# Stage III sporulation protein D and a nanobody: one replacement at a time

A phenylalanine stands out on the surface of Stage III sporulation protein D, a DNA-binding regulator from spore-forming bacteria of the Eubacteriales. It is greasy and aromatic, yet an aspartate lies close by in the same helix, so a binder here has to satisfy both oil and charge. The binder is a nanobody. Every structure and ranking below is a computed prediction; nobody has measured binding here.

Target sequence: MERNIERILREARYVLENKCTVREGAKKFGVSKSTFHADITYKLKDVDKETYEKVQRLMDYHFSIRHLRGGEATKRKYKQSKTPV

Starting nanobody: QVQLVESGGGLVQAGGSLRLSCTASGRTISDFVVAWFRQAPGKERDRVSAIRVPRGTTWYHDSVKGRFTISRDNAKNTVYLQMNSLKPEDTAVYYCAAAKLWDAIDEDDYDYWGQGTQVTVSS

A model of the two together, with the target as the first chain:
Amino acid sequence: MERNIERILREARYVLENKCTVREGAKKFGVSKSTFHADITYKLKDVDKETYEKVQRLMDYHFSIRHLRGGEATKRKYKQSKTPV
Amino acid sequence: QVQLVESGGGLVQAGGSLRLSCTASGRTISDFVVAWFRQAPGKERDRVSAIRVPRGTTWYHDSVKGRFTISRDNAKNTVYLQMNSLKPEDTAVYYCAAAKLWDAIDEDDYDYWGQGTQVTVSS
């Protein structure tokens, strides 16, 4: 129980400091993408509501400014799929 | 398991409007990201618009900003795409897709897909 709370808070701090994707955070902390998502959304809200709100505002901002690469088979992913065109 | 069904496609003259609906069944999409993708013949499927359903935060591809509006109705488990000022280049099959991850962007991030609805814009 306490270990889960500590992990959730470390994950949240990492997101705020590094602006990472779900995929990057899950890899960093050795958890599934579903677990990382739940940790920093649903679970974080119960652990530290203020930090939760900061994370949500960050997610909203990044969500709203994302650009997709168009055209050919090139796809844009976060760090792991850097294929500039 | 989520099933997505698109509706509202059809033939419309340039400058016209259509509203697409994406209705989910099996489970609520109230905590998902829902996106509209489109694919013209011989082209890749591109994300047109997306919404973080829980918070209502939206995203639009630059080619549709100011013309398209994505919205949600959680009571009906439905996401809409209002398409105004339609152009021939908007002609495509439009797909509704849903993902749990807040940062879903490309096709691989979306877990659930509808069958698609054709939109044809004549000049």

Residues are numbered sequentially along each chain. The phenylalanine is the target's Phe63, and the aspartate is Asp60. In the starting model, the nanobody's Val33, Ala50, Arg52, Thr57 and Trp59 all pack on Phe63, while Arg52 and Arg55 form salt bridges with Asp60. The third loop (CDR3) reaches the target's Val22 and His37 through Leu101, Trp102 and Asp103. Each candidate below changes the working design, meaning the best one so far.

## Ile51Pro, Arg52Asp, Trp102Asp, Asp109Tyr

Q: What happens when two CDR2 and two CDR3 residues change together, with aspartate replacing both Arg52 and Trp102?

A: The candidate ranks far lower, and the working design stays. Arg52 had bridged to Asp60 and hydrogen-bonded to Gln56; Trp102 had packed on Val22, His37 and Met59; Asp109 had paired with Arg23. Ile51 only grazed Phe63. The model finds no trustworthy placement for the new side chains. Putting a negative charge near Asp60 probably hurts, but the four effects cannot be separated.

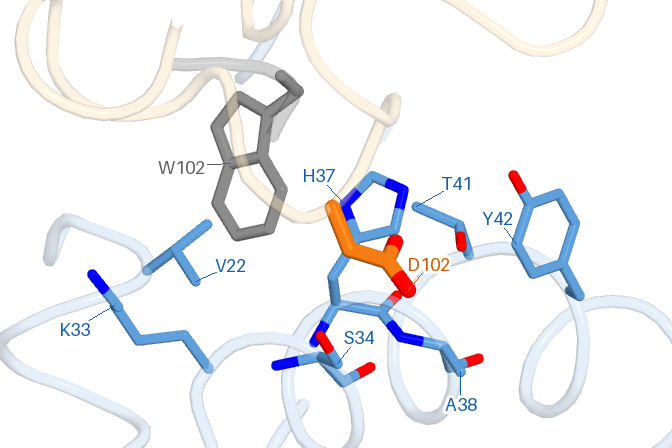
Trp102Asp laid onto the earlier design's pose, with the old side chain gray, the new one orange and target residues including Val22, His37 and Thr41 blue. Only one of the repeated predictions is pictured each time, with dashes for its possible hydrogen bonds; the text goes by what most predictions agree on, which may be fewer bonds.

## Ala104Ser

Q: Ala104 sits in CDR3 without a steady contact to the target. Does a small hydroxyl there matter?

A: The ranking is essentially unchanged, and the replacement is not kept. Serine has no steady contact either, so the interface offers little reason for a difference.

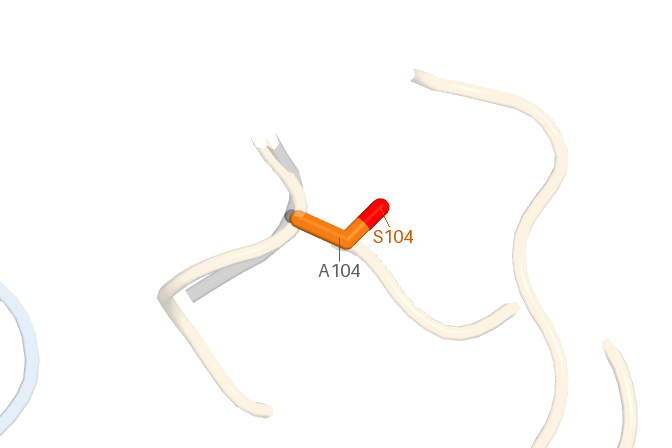
Ala104Ser, with no target residue close enough to be drawn.

## Asp106Gln

Q: Asp106, also in CDR3, has no steady partner. What if its negative charge gives way to a neutral, longer glutamine?

A: This candidate comes out level with the working design, which stays as it is. Gln106 does no more than brush the target's Arg76, and such a marginal contact would be expected to count for little.

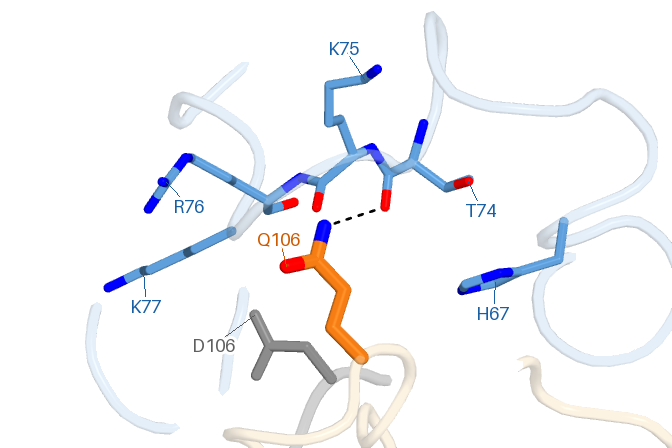
Asp106Gln near the target's His67, Arg76 and Lys77.

## Arg55Pro

Q: Arg55, in CDR2, packs on the target's Gln56 and Asp60 and forms a salt bridge with Asp60. Can proline stand in?

A: It ranks lower, so Arg55 remains. Proline has no charge to offer Asp60, which is a likely reason. The model gives no dependable pose for the replacement, so its new contacts are unknown.

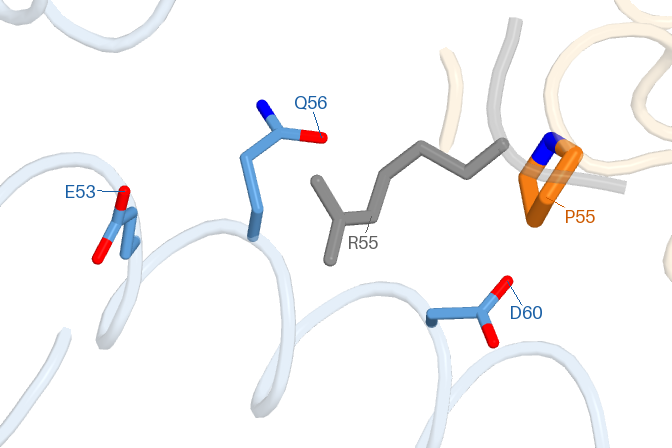
Arg55Pro beside the target's Glu53, Gln56 and Asp60.

## Trp59Phe

Q: Trp59, in CDR2, packs on Phe63, Ser64, Arg66 and His67, and its side chain hydrogen-bonds to the backbone of Arg66. Is a smaller aromatic ring enough?

A: The two designs rank about the same, and Trp59 is retained. Phe59 still packs on Phe63, Ser64 and Arg66 but gives up His67 and the hydrogen bond. Elsewhere, the binder's Trp102 gains packing on Thr41 and Gln56. The surviving contacts and these gains may together offset the loss.

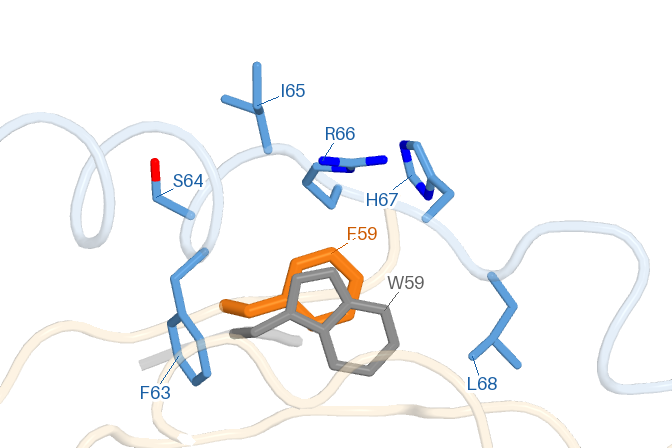
Trp59Phe against the target's Phe63, Ser64, Arg66 and His67.

## Arg55Leu

Q: Would leucine, greasy and more flexible than proline, do at position 55?

A: No: the candidate ranks lower and is set aside. Leucine, like proline, cannot pair with Asp60, so loss of charge is again a reasonable inference. Its placement is too uncertain to describe.

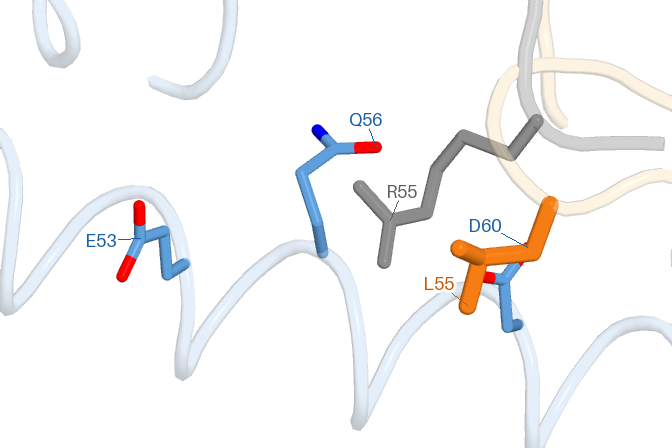
Arg55Leu beside the target's Glu53, Gln56 and Asp60.

## Arg52His, Trp59Phe, Lys100Arg, Asp103Thr

Q: Trp59Phe returns with three partners. Arg52 holds Gln56 and Asp60, the backbone of Lys100 hydrogen-bonds to His37, and the side chain of Asp103 does so to the backbone of Val22. How does the set fare?

A: It ranks lower, and none of the four is carried forward. Trp59Phe alone left the ranking level, so the drop probably involves the other changes, alone or in combination. Histidine is a weaker positive partner for Asp60 than arginine, but without a reliable pose the blame cannot be assigned.

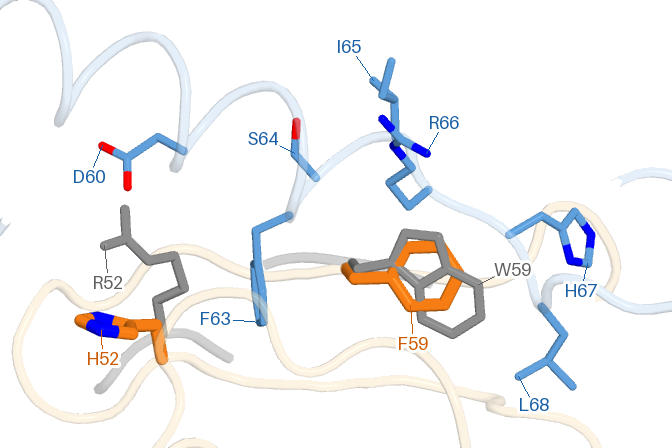
Trp59Phe and Arg52His near the target's Asp60, Phe63, Arg66 and His67.

## Ala50Tyr, Thr57Val, Thr58Asp, Asp106Asn

Q: Ala50 and Thr57 both pack on Phe63, and Thr57 also hydrogen-bonds to Asp60. Thr58 grazes Phe63 and Ser64, while Asp106 has no steady contact. Can all four change at once?

A: The candidate ranks lower, leaving the working design intact. Valine cannot make Thr57's side-chain hydrogen bond, and tyrosine is much bulkier than alanine; either could contribute. The model is unsure of the new arrangement, so no single culprit emerges.

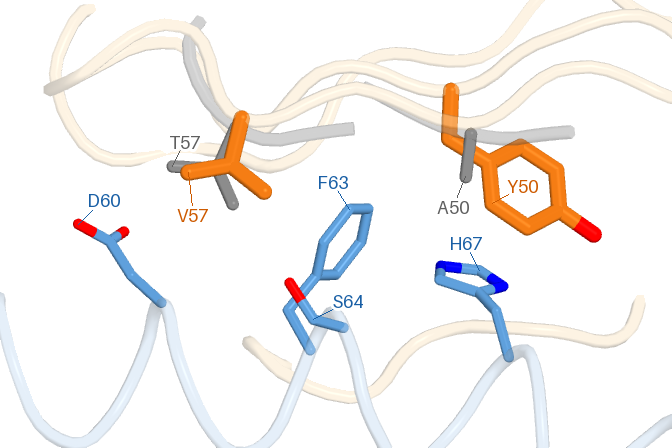
Thr57Val and Ala50Tyr near the target's Asp60, Phe63, Ser64 and His67.

## Trp59Arg

Q: What if Trp59 becomes arginine, beside the target's own Arg66?

A: The ranking barely moves, and the tryptophan stays. Arg59 keeps packing on Phe63 and Arg66 and adds Leu68, despite the like charge of Arg66. It loses Ser64, His67 and the hydrogen bond. The binder's His61 now packs on Leu68 and its Asp62 hydrogen-bonds to His67, while Leu101 and Asp103 lose packing on His37 and Val22. These gains and losses may roughly cancel.

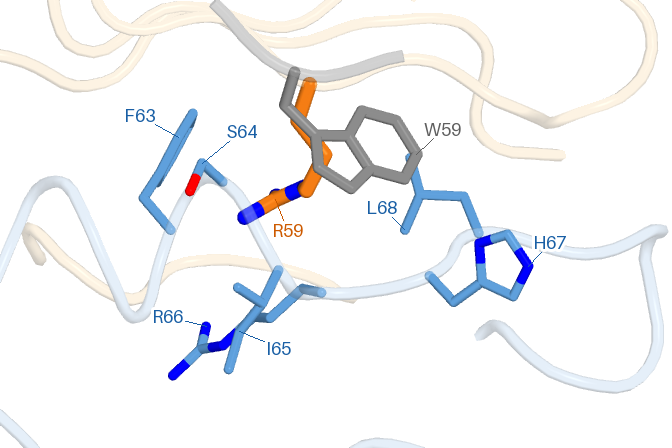
Trp59Arg near the target's Phe63, Arg66, His67 and Leu68.

## Asp31Val, Leu101Arg, Trp102Thr, Asp103Ser

Q: Here one CDR1 residue, Asp31, which just grazes Tyr42, changes along with three consecutive CDR3 residues that meet Val22, His37 and Met59. Does the CDR3 patch tolerate smaller or more polar side chains?

A: Not in this combination, which ranks lower and is dropped. Threonine offers far less greasy surface than Trp102, a plausible part of the cost. The new pose is unreliable, and the separate contributions stay unknown.

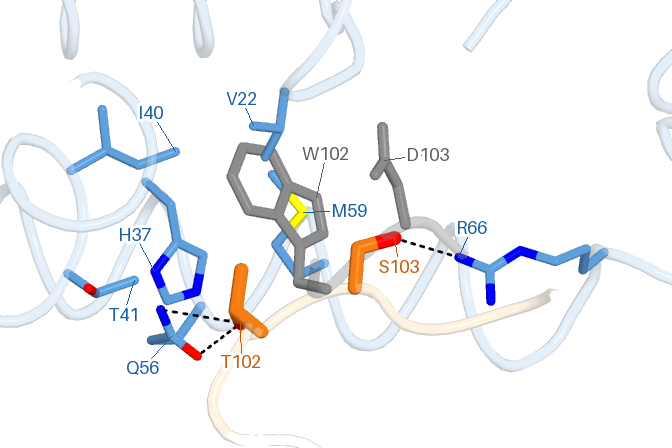
Trp102Thr and Asp103Ser near the target's Val22, His37, Gln56 and Met59.

## Arg52Tyr

Q: Arg52 combines a salt bridge to Asp60, a hydrogen bond to Gln56, and packing on Met59 and Phe63. Can an aromatic tyrosine replace it?

A: The candidate ranks lower, so Arg52 stays. Tyrosine could suit Phe63, but it lacks the positive charge that Asp60 favors. That is an inference, since the modelled placement is not dependable.

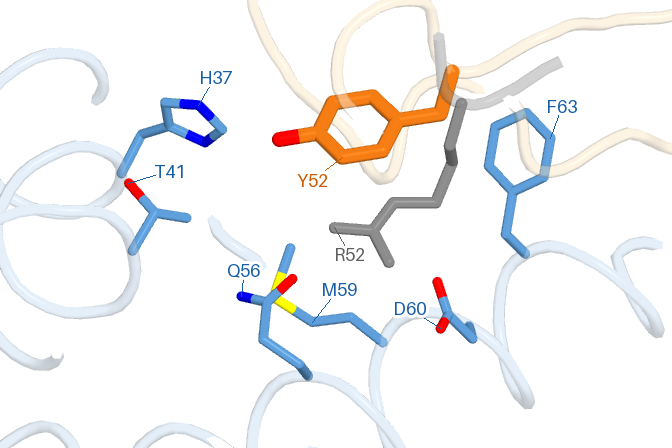
Arg52Tyr near the target's Gln56, Met59, Asp60 and Phe63.

## Val53Gln

Q: Val53 sits in CDR2 without a steady target contact. What does a longer, polar glutamine do?

A: This one ranks higher and becomes the working design. Gln53 itself makes no steady contact in this model. Instead the whole pose shifts: Trp102's backbone gains a hydrogen bond to His37, and Arg55 loses its packing on Asp60. The contacts do not clearly explain the gain.

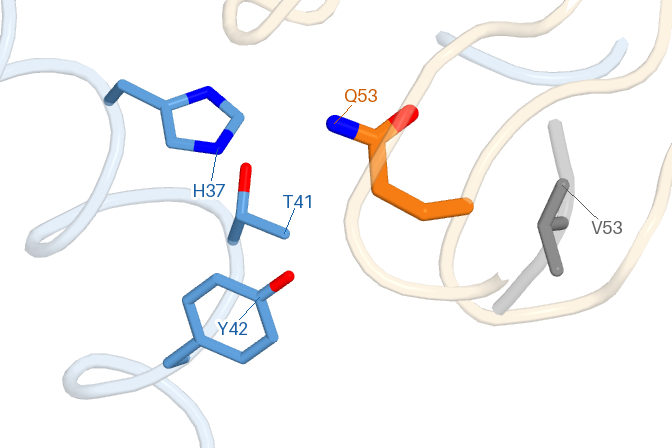
Val53Gln, with the old binder laid onto the new pose, near the target's His37, Thr41 and Tyr42.

## Leu101Tyr

Q: In the shifted pose, Leu101 of CDR3 packs on Val22, Lys33 and His37. Does an aromatic ring with a hydroxyl suit this spot?

A: It ranks higher, and Tyr101 is carried forward. The new side chain packs on the same three residues, while Trp102's backbone hydrogen bond to His37 disappears. Tyrosine's aromatic surface may suit His37 better, although the contact list alone does not show why.

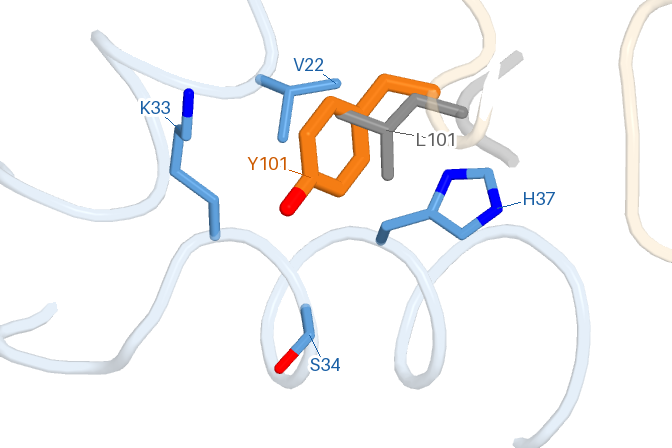
Leu101Tyr against the target's Val22, Lys33, Ser34 and His37.

## Thr57Ala

Q: Thr57 hydrogen-bonds to Asp60 and packs on both Asp60 and Phe63. What happens if it is trimmed to alanine?

A: The candidate ranks higher, and Ala57 joins the working design. Ala57 keeps only the packing on Asp60. Nearby, Gln53 now packs on and hydrogen-bonds to His37, Pro54 packs on Thr41, and Arg55 moves away from the like charge of the target's Arg57. Trp102 loses Thr41. The new neighboring contacts may outweigh the lost hydrogen bond.

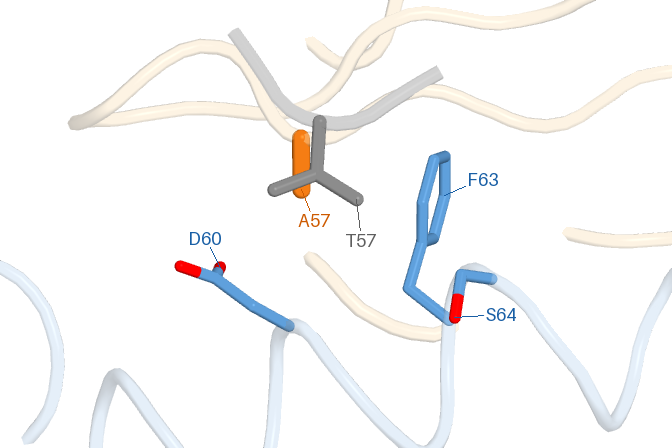
Thr57Ala near the target's Asp60, Phe63 and Ser64.

## Ala99Gly, Ala104Ser, Ile105Gly, Asp106Gly

Q: Four CDR3 residues change together, three of them to glycine. Only Ile105 packs on the target, at His67; Asp106 grazes Lys77. Is this loop better off with less side chain?

A: The set ranks higher, and all four replacements are kept. The new residues make at most glancing contacts, around Arg66 and Leu68. The backbones of Trp102 and Asp103, however, gain hydrogen bonds to His37 and Arg66. Glycine's flexibility may help the loop settle, but the four effects remain entangled.

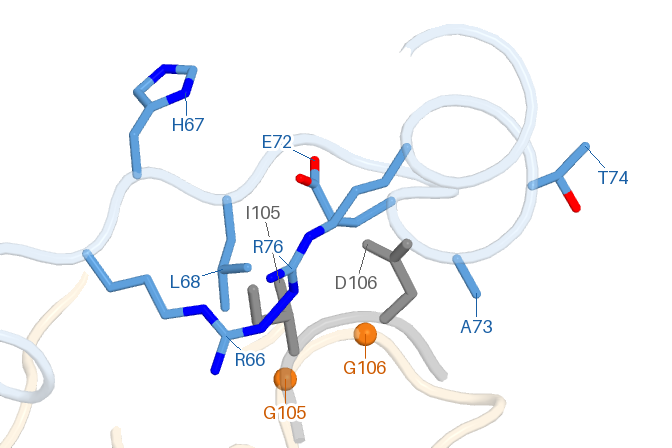
Asp106Gly and Ile105Gly near the target's Arg66, His67, Leu68 and Arg76.

## Arg52Tyr, on the updated design

Q: With the surroundings changed, does tyrosine now work at position 52?

A: It still ranks lower, and Arg52 stays. This time the pose is clearer: Tyr52 packs on Phe63 but loses Gln56, Met59 and the salt bridge with Asp60. Arg55, Ala57 and Trp102 pick up packing on Asp60, Phe63 and Thr41, while Gln53 loses His37 and Pro54 loses Thr41. Missing positive charge remains the simplest explanation.

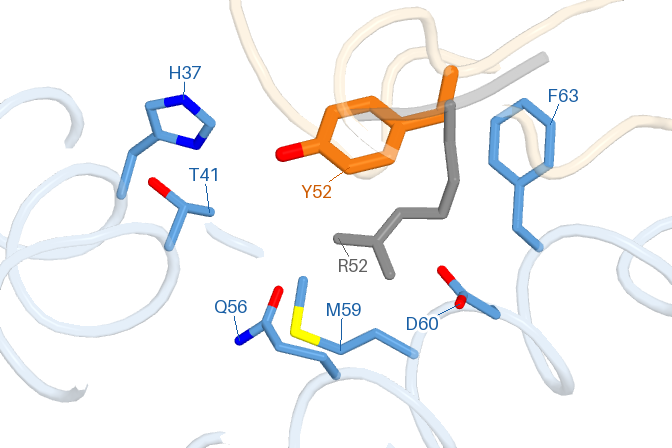
Arg52Tyr on the updated design, near the target's His37, Gln56, Asp60 and Phe63.

## The overall best

The best design carries Val53Gln, Thr57Ala, Ala99Gly, Leu101Tyr, Ala104Ser, Ile105Gly and Asp106Gly. It ranks far higher than the starting nanobody, and its interface is modelled with confidence.

Final nanobody: QVQLVESGGGLVQAGGSLRLSCTASGRTISDFVVAWFRQAPGKERDRVSAIRQPRGATWYHDSVKGRFTISRDNAKNTVYLQMNSLKPEDTAVYYCAAGKYWDSGGEDDYDYWGQGTQVTVSS

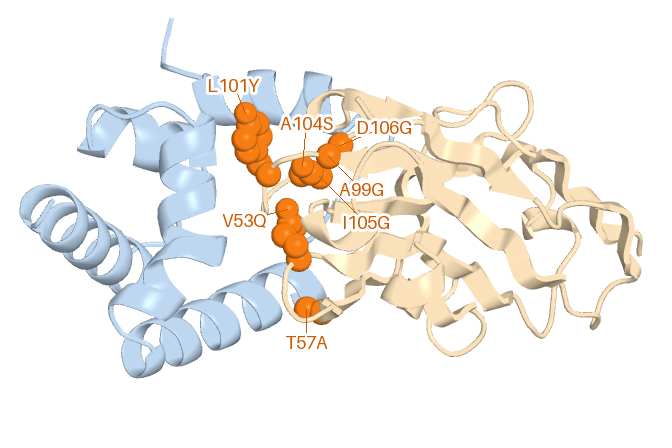
The whole final complex, with the target pale blue, the binder pale orange and the side chains that differ from the start shown as orange spheres.

## What this target wants from a binder

The predictions favor positive charge facing Asp60. Arg52 and Arg55 both supply it, and Arg55 also pairs with Glu53 in the final model. Every replacement tried at either position ranks lower, though aspartate and histidine at 52 were tried only in groups. Avoid neutral side chains there, and be wary of negative ones.

Phe63 favors company from small or greasy residues such as Val33 and Ala50. Position 59 is forgiving: tryptophan, phenylalanine and arginine rank about level when changed alone. At 57, a small alanine is favored over threonine.

Around Val22 and His37, the predictions favor tyrosine at 101. Trp102 and Asp103 look valuable for their many contacts, but they were only ever replaced in groups, so their individual worth is unproven. Glutamine at 53 is favored too, perhaps through its later contact with His37.

Finally, a residue without strong contacts can still matter. Lean, glycine-rich positions in CDR3 are favored as a set, while serine at 104 changed nothing alone in the starting design.